Engineer: The target is the Fe/S biogenesis protein NfuA from Eubacteriales: MNVEQRIEAILEEKVRPMLRSHGGEVRLDGYADGVVSVELLGACSGCPSADLSTRGMIEDILRAEVPEVTSVELTQAVDPELLAFARKLLGHETD

The starting nanobody, numbered sequentially, is: EVQLVESGGGVVQPGGSLRLSCVASRIIYEDDLFAWYRQTPGNQRDWLATIYSEGISAYADSVKGRFTVSRDNAKNTVYLQMNSLRPEDTALYYCRDYWTGYWGQGTLVTVSS

Here is the predicted structure of the unmutated complex.
Amino acid sequence: MNVEQRIEAILEEKVRPMLRSHGGEVRLDGYADGVVSVELLGACSGCPSADLSTRGMIEDILRAEVPEVTSVELTQAVDPELLAFARKLLGHETD
Amino acid sequence: EVQLVESGGGVVQPGGSLRLSCVASRIIYEDDLFAWYRQTPGNQRDWLATIYSEGISAYADSVKGRFTVSRDNAKNTVYLQMNSLRPEDTALYYCRDYWTGYWGQGTLVTVSS
Repeated sequence: MNVEQRIEAILEEKVRPMLRSHGGEVRLDGYADGVVSVELLGACSGCPSADLSTRGMIEDILRAEVPEVTSVELTQAVDPELLAFARKLLGHETD
Repeated sequence: EVQLVESGGGVVQPGGSLRLSCVASRIIYEDDLFAWYRQTPGNQRDWLATIYSEGISAYADSVKGRFTVSRDNAKNTVYLQMNSLRPEDTALYYCRDYWTGYWGQGTLVTVSS
């Protein structure tokens, strides 16, 4: 299998069952040069802190199971106002 | 204040069992994500298991069927139950809080006869 096929298989095996249990879903949008682009869908999407946590989880799982993967990014940018709010709650203002 | 403290590591024979604990210094909510990792010298941290909520988890193939992640939100604690331990499970074990992005300090597990 090529890298994208392996990414899709890992998402289906290890990620989607967890997301679907809470009404969420993930779509693989692409892969290039170690960077995986995904879109978060469903009931769990739209909360900046939850989306960032889910991105982190997906990144960790994919990096563990697909050696070529270096990072995961969300295809749709998180709402900048919501992101600024979430960073304030998490103390990330100094970044 | 330390955000996460792992404990429960020790020395165990092959085939043995250990339960690791990870205590958070914050309130844990039902939808908080936590994970367990391990690290051997000279290597990056390896992901082992993630818990989304009680009963909703994913595992690395190397530990699936042997390790179980669980949580007790009333105690702000995440657990890793390790069964059928093998010498290759010897490592420093970490938990990660995906909300804060912080790691614990680690607890050492040694599996040897």

Analyst: All structures and binding outcomes here are computed, and none is an experimental measurement.

Engineer: The first trial is Tyr52→Asn, in the binder's CDR2. What happens?

Analyst: Predicted binding is far stronger, and this becomes the incumbent. Tyrosine packs against the target's Met18 and His22, whereas asparagine hydrogen-bonds to Ser21 and the Met18 backbone. A compact amide probably suits this polar spot and lets the loop settle, since the binder's Glu54 and Ile56 also gain packing.

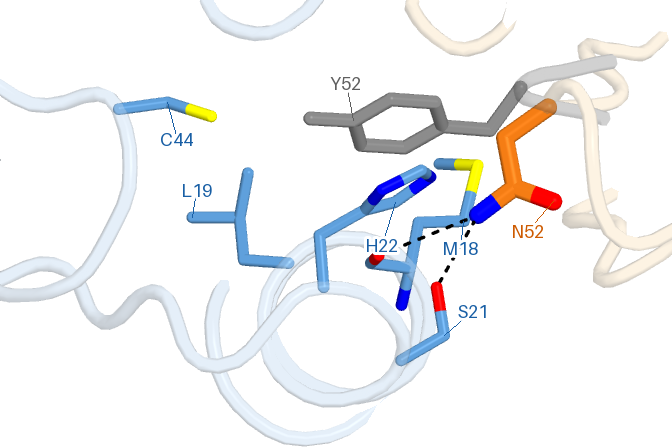
Tyr52→Asn near target Met18, Ser21 and His22, with the old side chain gray, the new one orange and target residues blue. These views use one predicted model apiece and draw its polar contacts as dashes; the description keeps to bonds found in a majority of the models.

Engineer: What about the binder's Ser53→Arg in CDR2, with Tyr98→Asp in CDR3?

Analyst: The pair ranks far worse, with no reliable placement on the target. Ser53 had hydrogen-bonded to the target's His22, while Tyr98 lay across target Ser53, Gly56, Met57 and Asp60. Replacing that ring with a negative charge beside Asp60 is plausibly costly, though the bulky arginine may contribute.

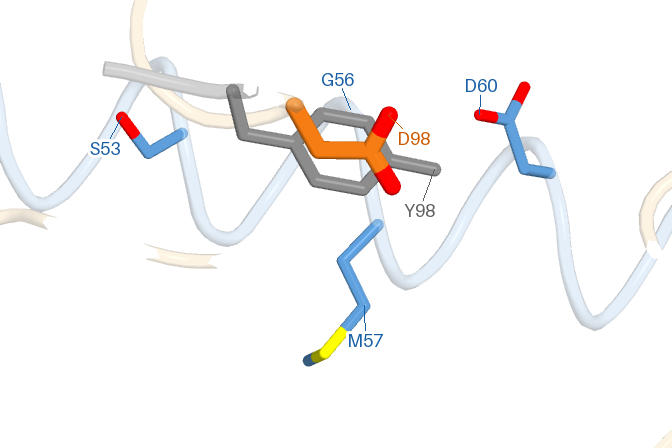
Tyr98→Asp, laid onto the earlier design's pose, with target Ser53, Gly56, Met57 and Asp60.

Engineer: And Asn52→Asp in CDR2?

Analyst: It comes out behind in the prediction. The bonds to the target's Ser21 and Met18 backbone give way to one with His22. Aspartate has nearly asparagine's shape but cannot donate a side-chain hydrogen bond, which likely matters here.

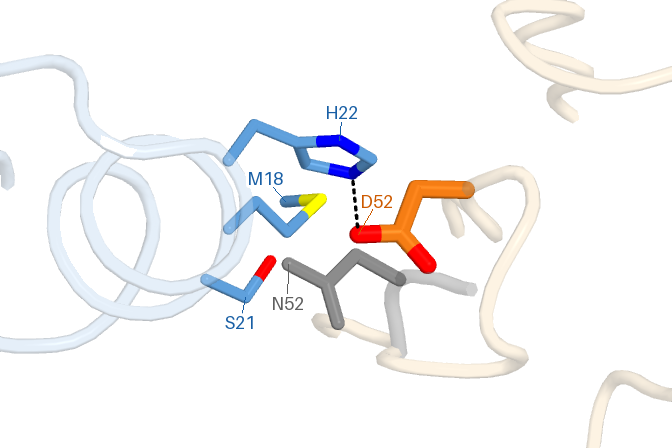
Asn52→Asp with target Met18, Ser21 and His22.

Engineer: How does Glu54→Ala, in the same loop, fare?

Analyst: Predicted binding is about the same. Glutamate rests against the target's Ser21 and His22, and alanine only grazes them, so that packing seems dispensable.

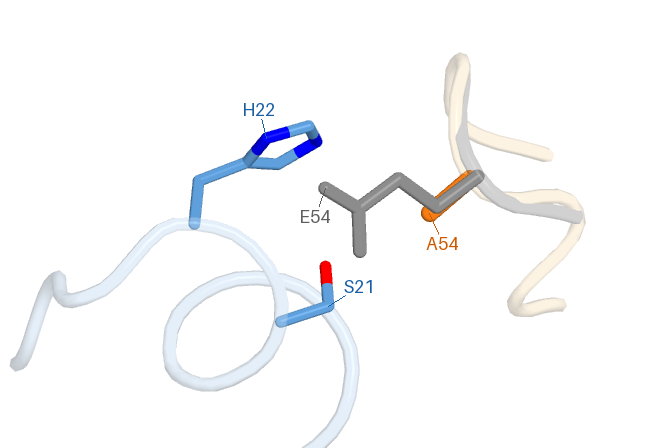
Glu54→Ala with target Ser21 and His22.

Engineer: Next is Tyr59→Thr in CDR2, together with Trp99→Ser in CDR3.

Analyst: This is expected to be a stronger binder, and it becomes the incumbent. Position 59 keeps its backbone hydrogen bond to the target's Lys14. Tryptophan's packing on target Ser49 is gone, and serine merely brushes target Ser53. The binder's Asp61 gains contact with target Glu65, so shedding bulk may improve the seating, but neither substitution can be credited alone.

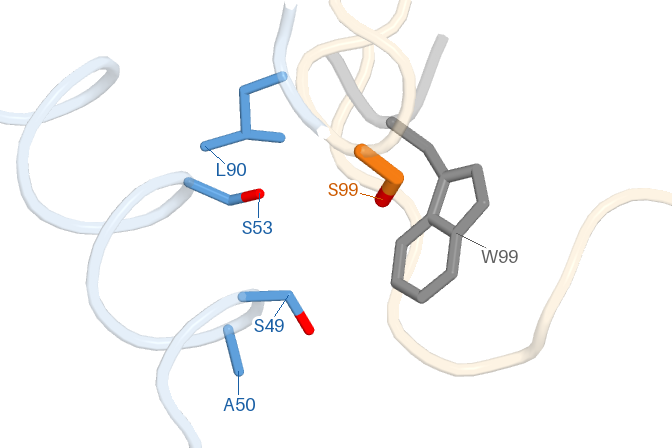
Trp99→Ser with target Ser49, Ala50, Ser53 and Leu90.

Engineer: Does Ser99→Gln in CDR3 change anything?

Analyst: The ranking hardly moves. Glutamine reaches the target's Ser49 as well as its Ser53, but touches both too lightly to suggest useful packing.

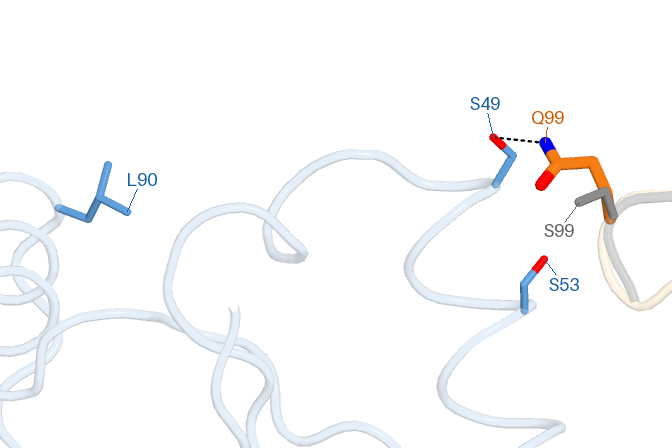
Ser99→Gln with target Ser49, Ser53 and Leu90.

Engineer: What does Glu30→Gln do in CDR1?

Analyst: It comes out level in the prediction. Glutamate only skims the target's His22 and glutamine has no lasting contact, so the charge appears unimportant.

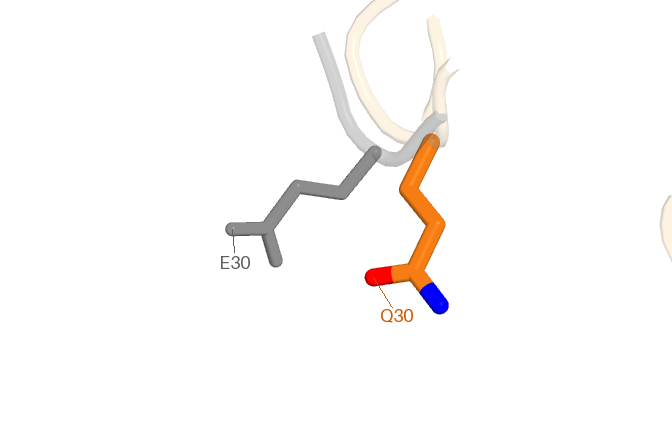
Glu30→Gln, with no target residue close enough to draw.

Engineer: How about Asp31→Ser in CDR1, plus Thr59→Trp in CDR2?

Analyst: That design is predicted to bind more weakly. Position 31 has no steady contact either way, and tryptophan retains the backbone bond to the target's Lys14. The contacts leave the loss unexplained.

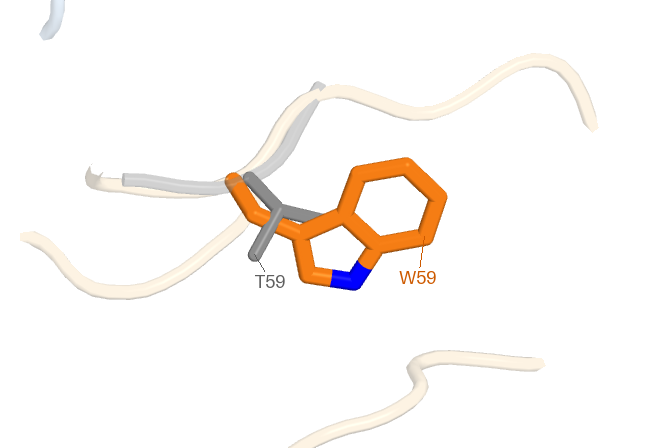
Thr59→Trp, with no target residue within drawing range.

Engineer: What comes of Ala58→Val in CDR2?

Analyst: Predicted binding is essentially unchanged. Valine keeps alanine's packing on the target's Lys14 and adds Met18. However, the binder's Asn52 loses its bond to the Met18 backbone, its Ser53 lets go of His22, and its Ile56 leaves Pro17. The gain and losses may cancel.

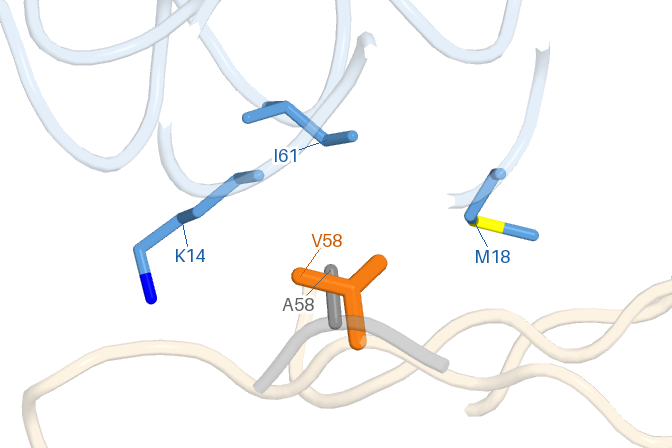
Ala58→Val with target Lys14, Met18 and Ile61.

Engineer: And the binder's Asp31→Glu in CDR1, with Ser53→Thr in CDR2?

Analyst: They rank alongside the incumbent. Position 31 still has no stable target contact, and threonine drops serine's hydrogen bond to the target's His22, suggesting that bond contributes little.

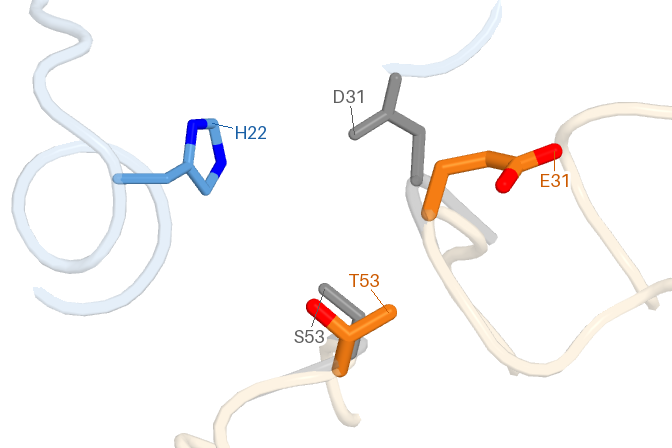
Asp31→Glu and Ser53→Thr with target His22.

Engineer: What if CDR2 takes Thr50→Val, Glu54→Ile and Ser57→Leu together?

Analyst: Predicted binding is far weaker, and the binding arrangement becomes uncertain. In the incumbent, Thr50 packs on the target's Met18 and Met57, Glu54 on Ser21 and His22, and Ser57 grazes Met18. Making all three hydrophobic might disturb the loop, but without a trustworthy structure the cause stays open.

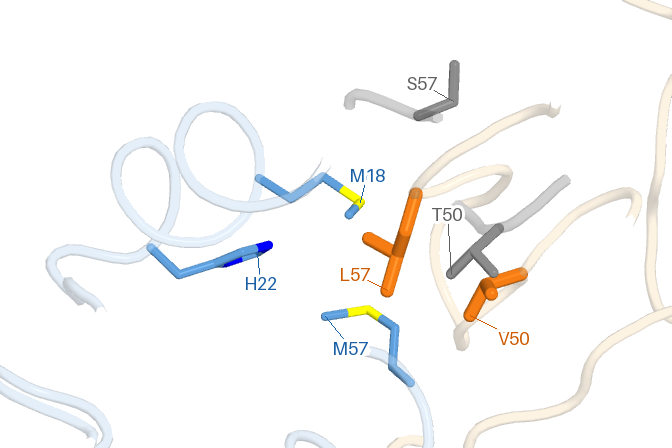
Thr50→Val and Ser57→Leu with target Met18, His22 and Met57.

Engineer: How do Thr50→Tyr and Thr59→Lys, both in CDR2, compare?

Analyst: They finish about even with the incumbent in the prediction. Tyrosine keeps the target's Met18, trades Met57 for Lys14 and Ile61, and hydrogen-bonds to the Lys14 backbone. Lysine preserves position 59's backbone bond. Meanwhile, the binder's Asn52 loses its Met18 bond and other contacts slip, so the ring seems to fit at a price.

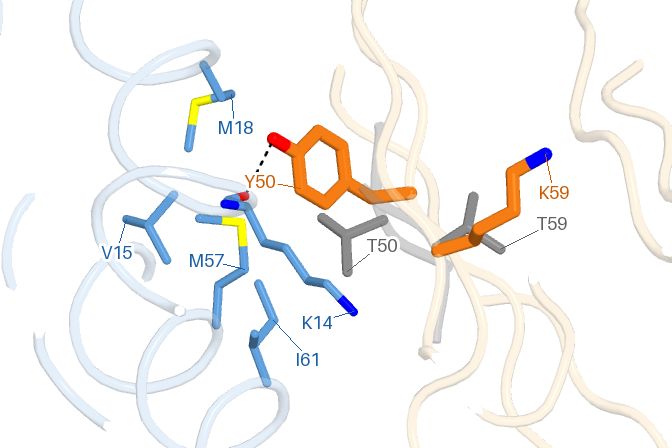
Thr50→Tyr and Thr59→Lys with target Lys14, Met18, Met57 and Ile61.

Engineer: Next, CDR2 gets Asn52→Ser, Ser57→Ile and Thr59→Leu.

Analyst: This design falls far behind in the prediction. Serine loses asparagine's hydrogen bonds and only brushes the target's Ser21 and His22. Position 57 still grazes Met18, and position 59 still bonds to Lys14 through its backbone. Serine may be too short to stand in for the amide, which fits asparagine's advantage over tyrosine and aspartate, though the other substitutions could share the blame.

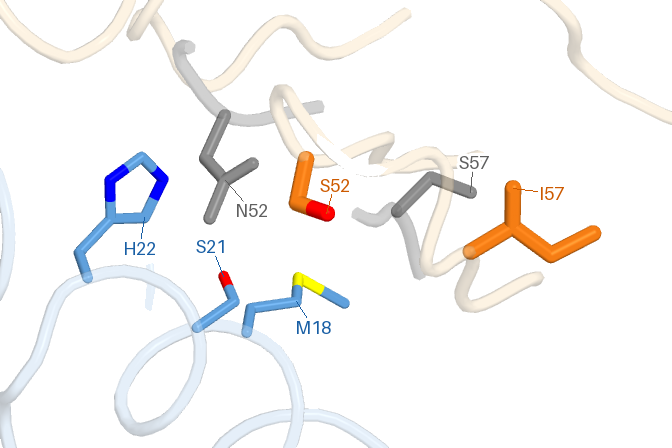
Asn52→Ser and Ser57→Ile with target Met18, Ser21 and His22.

Engineer: What about Arg96→His, Tyr98→Gln and Ser99→Ala in CDR3?

Analyst: The result is expected to be a weaker binder. Glutamine keeps tyrosine's hydrogen bonds to the target's Ser53 and Asp60, but loses its packing across Ser53, Gly56, Met57 and Asp60. Histidine gives up arginine's faint contact with Asp60, while alanine touches as lightly as serine. The missing ring is the likeliest cause, although it is not isolated.

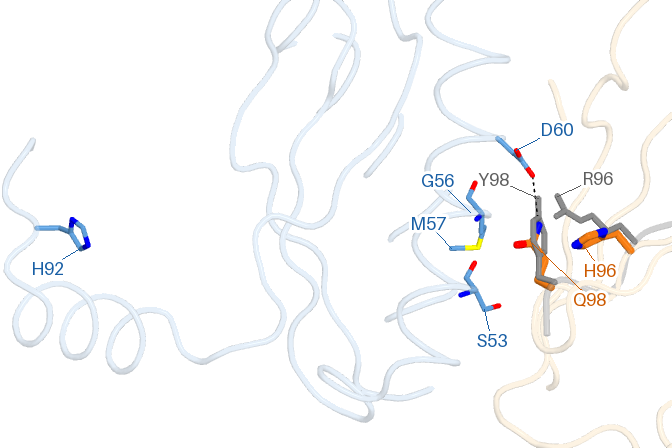
Tyr98→Gln and Arg96→His with target Ser53, Gly56, Met57 and Asp60.

Engineer: And Thr59→Ile alone, in CDR2?

Analyst: There is no real shift in predicted binding. The hydrogen bond to the target's Lys14 persists, as it comes from the binder's backbone and needs no particular side chain.

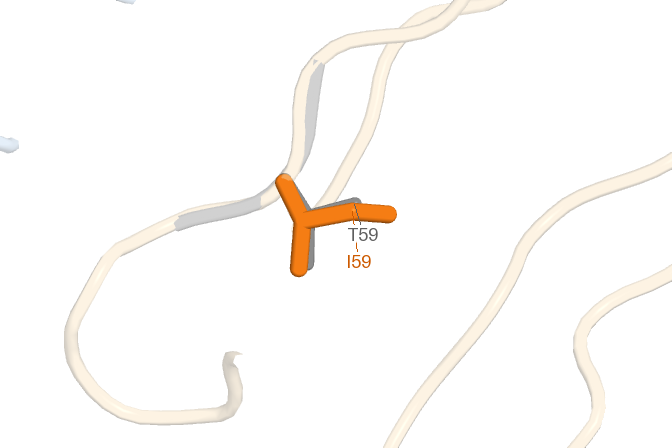
Thr59→Ile, with no target residue near enough to show.

Engineer: What follows from the binder's Ser53→Asp in CDR2, with Arg96→Met and Gly101→Asn in CDR3?

Analyst: The ranking stays about the same. Aspartate maintains the hydrogen bond to the target's His22, methionine grazes Asp60 as arginine did, and position 101 has no steady contact. Arg96 forms a salt bridge with Asp60 in the starting design, but its charge looks dispensable in the incumbent.

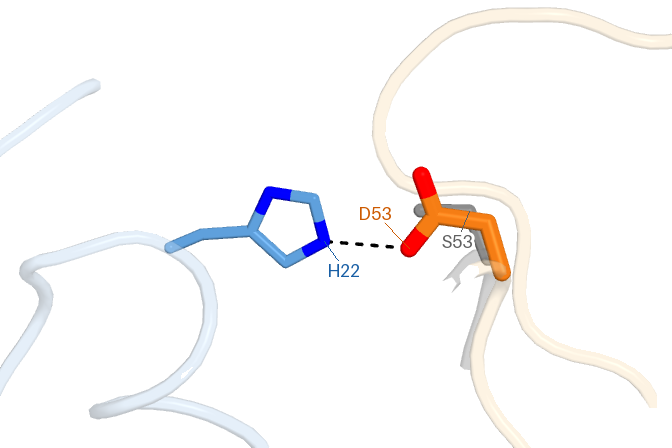
Ser53→Asp with target His22.

Engineer: How does Ser57→Tyr do in CDR2?

Analyst: It is predicted to bind about as tightly as the incumbent. Like serine, tyrosine makes only glancing contact with the target's Met18, so size alone apparently gains nothing here.

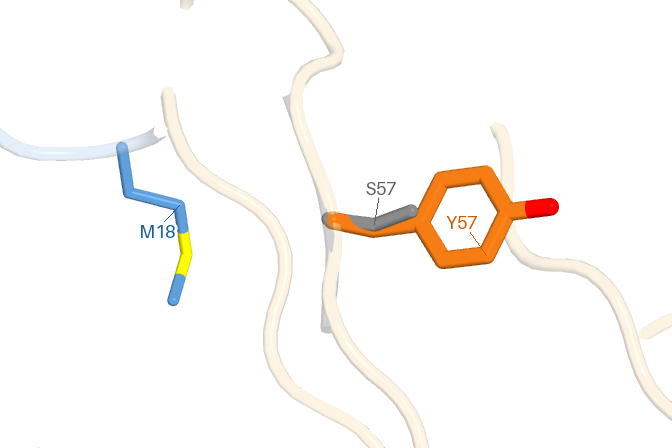
Ser57→Tyr with target Met18.

Engineer: What about Glu30→Ile and Leu33→Met in CDR1, with Ile56→Val in CDR2?

Analyst: The combination comes out ahead in the prediction and becomes the incumbent. Isoleucine loses glutamate's faint touch on the target's His22. Methionine packs on target Ser53 and Met57 as leucine did, and valine keeps Pro17 and Met18, while the binder's Thr50 leaves Met57. Flexible methionine might fit more snugly, but the contacts do not explain the gain or single out a substitution.

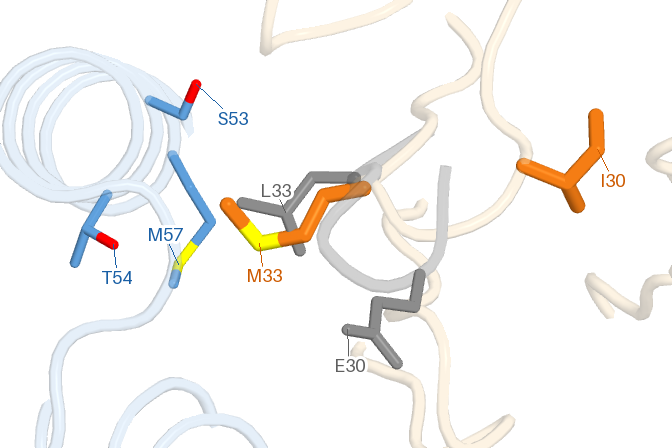
Leu33→Met and Glu30→Ile with target Ser53, Thr54 and Met57.

Engineer: Which design is best overall?

Analyst: That one, which carries Glu30→Ile, Leu33→Met, Tyr52→Asn, Ile56→Val, Tyr59→Thr and Trp99→Ser. Its predicted binding is far stronger than the starting design's, and its interface is modelled with confidence.

Its sequence is: EVQLVESGGGVVQPGGSLRLSCVASRIIYIDDMFAWYRQTPGNQRDWLATINSEGVSATADSVKGRFTVSRDNAKNTVYLQMNSLRPEDTALYYCRDYSTGYWGQGTLVTVSS

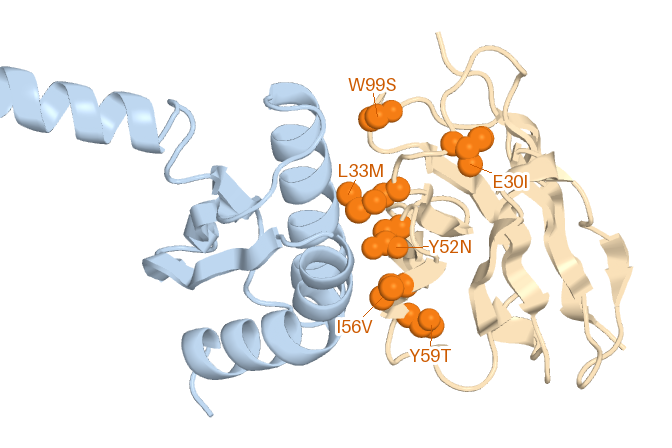
The final complex, with the target pale blue, the binder pale orange and side chains that differ from the start as orange spheres.

Engineer: So what does this target want from a binder?

Analyst: The predictions favor covering two helical stretches of the target, Glu13 to His22 and Ser53 to Glu65. On the first, the clearest preference is asparagine at binder position 52, a compact amide bonding to Ser21 and the Met18 backbone. Around it, the binder's modestly sized Thr50, Val56 and Ala58 pack against target Lys14, Pro17 and Met18, and the backbone of position 59 holds Lys14.

On the second, they favor a ring that both packs and hydrogen-bonds, as the binder's Tyr98 does, with a hydrophobic side chain at 33 against target Met57. The framework takes part too, although no trial varies it. Its Tyr37 bonds to target Asp60, Trp47 covers Asp60, Ile61 and Ala64, and Asp61 and Lys64 form salt bridges with Lys14 and Glu13, respectively.

The predictions argue against tyrosine or aspartate at binder position 52. On evidence from combined substitutions only, they also discourage serine there, removing the ring at 98, large aromatics at 59, and making 50, 54 and 57 hydrophobic together. Extra contact alone is no reason to enlarge a side chain, since added bulk at 50 or 58 displaces neighboring contacts without improving predicted binding.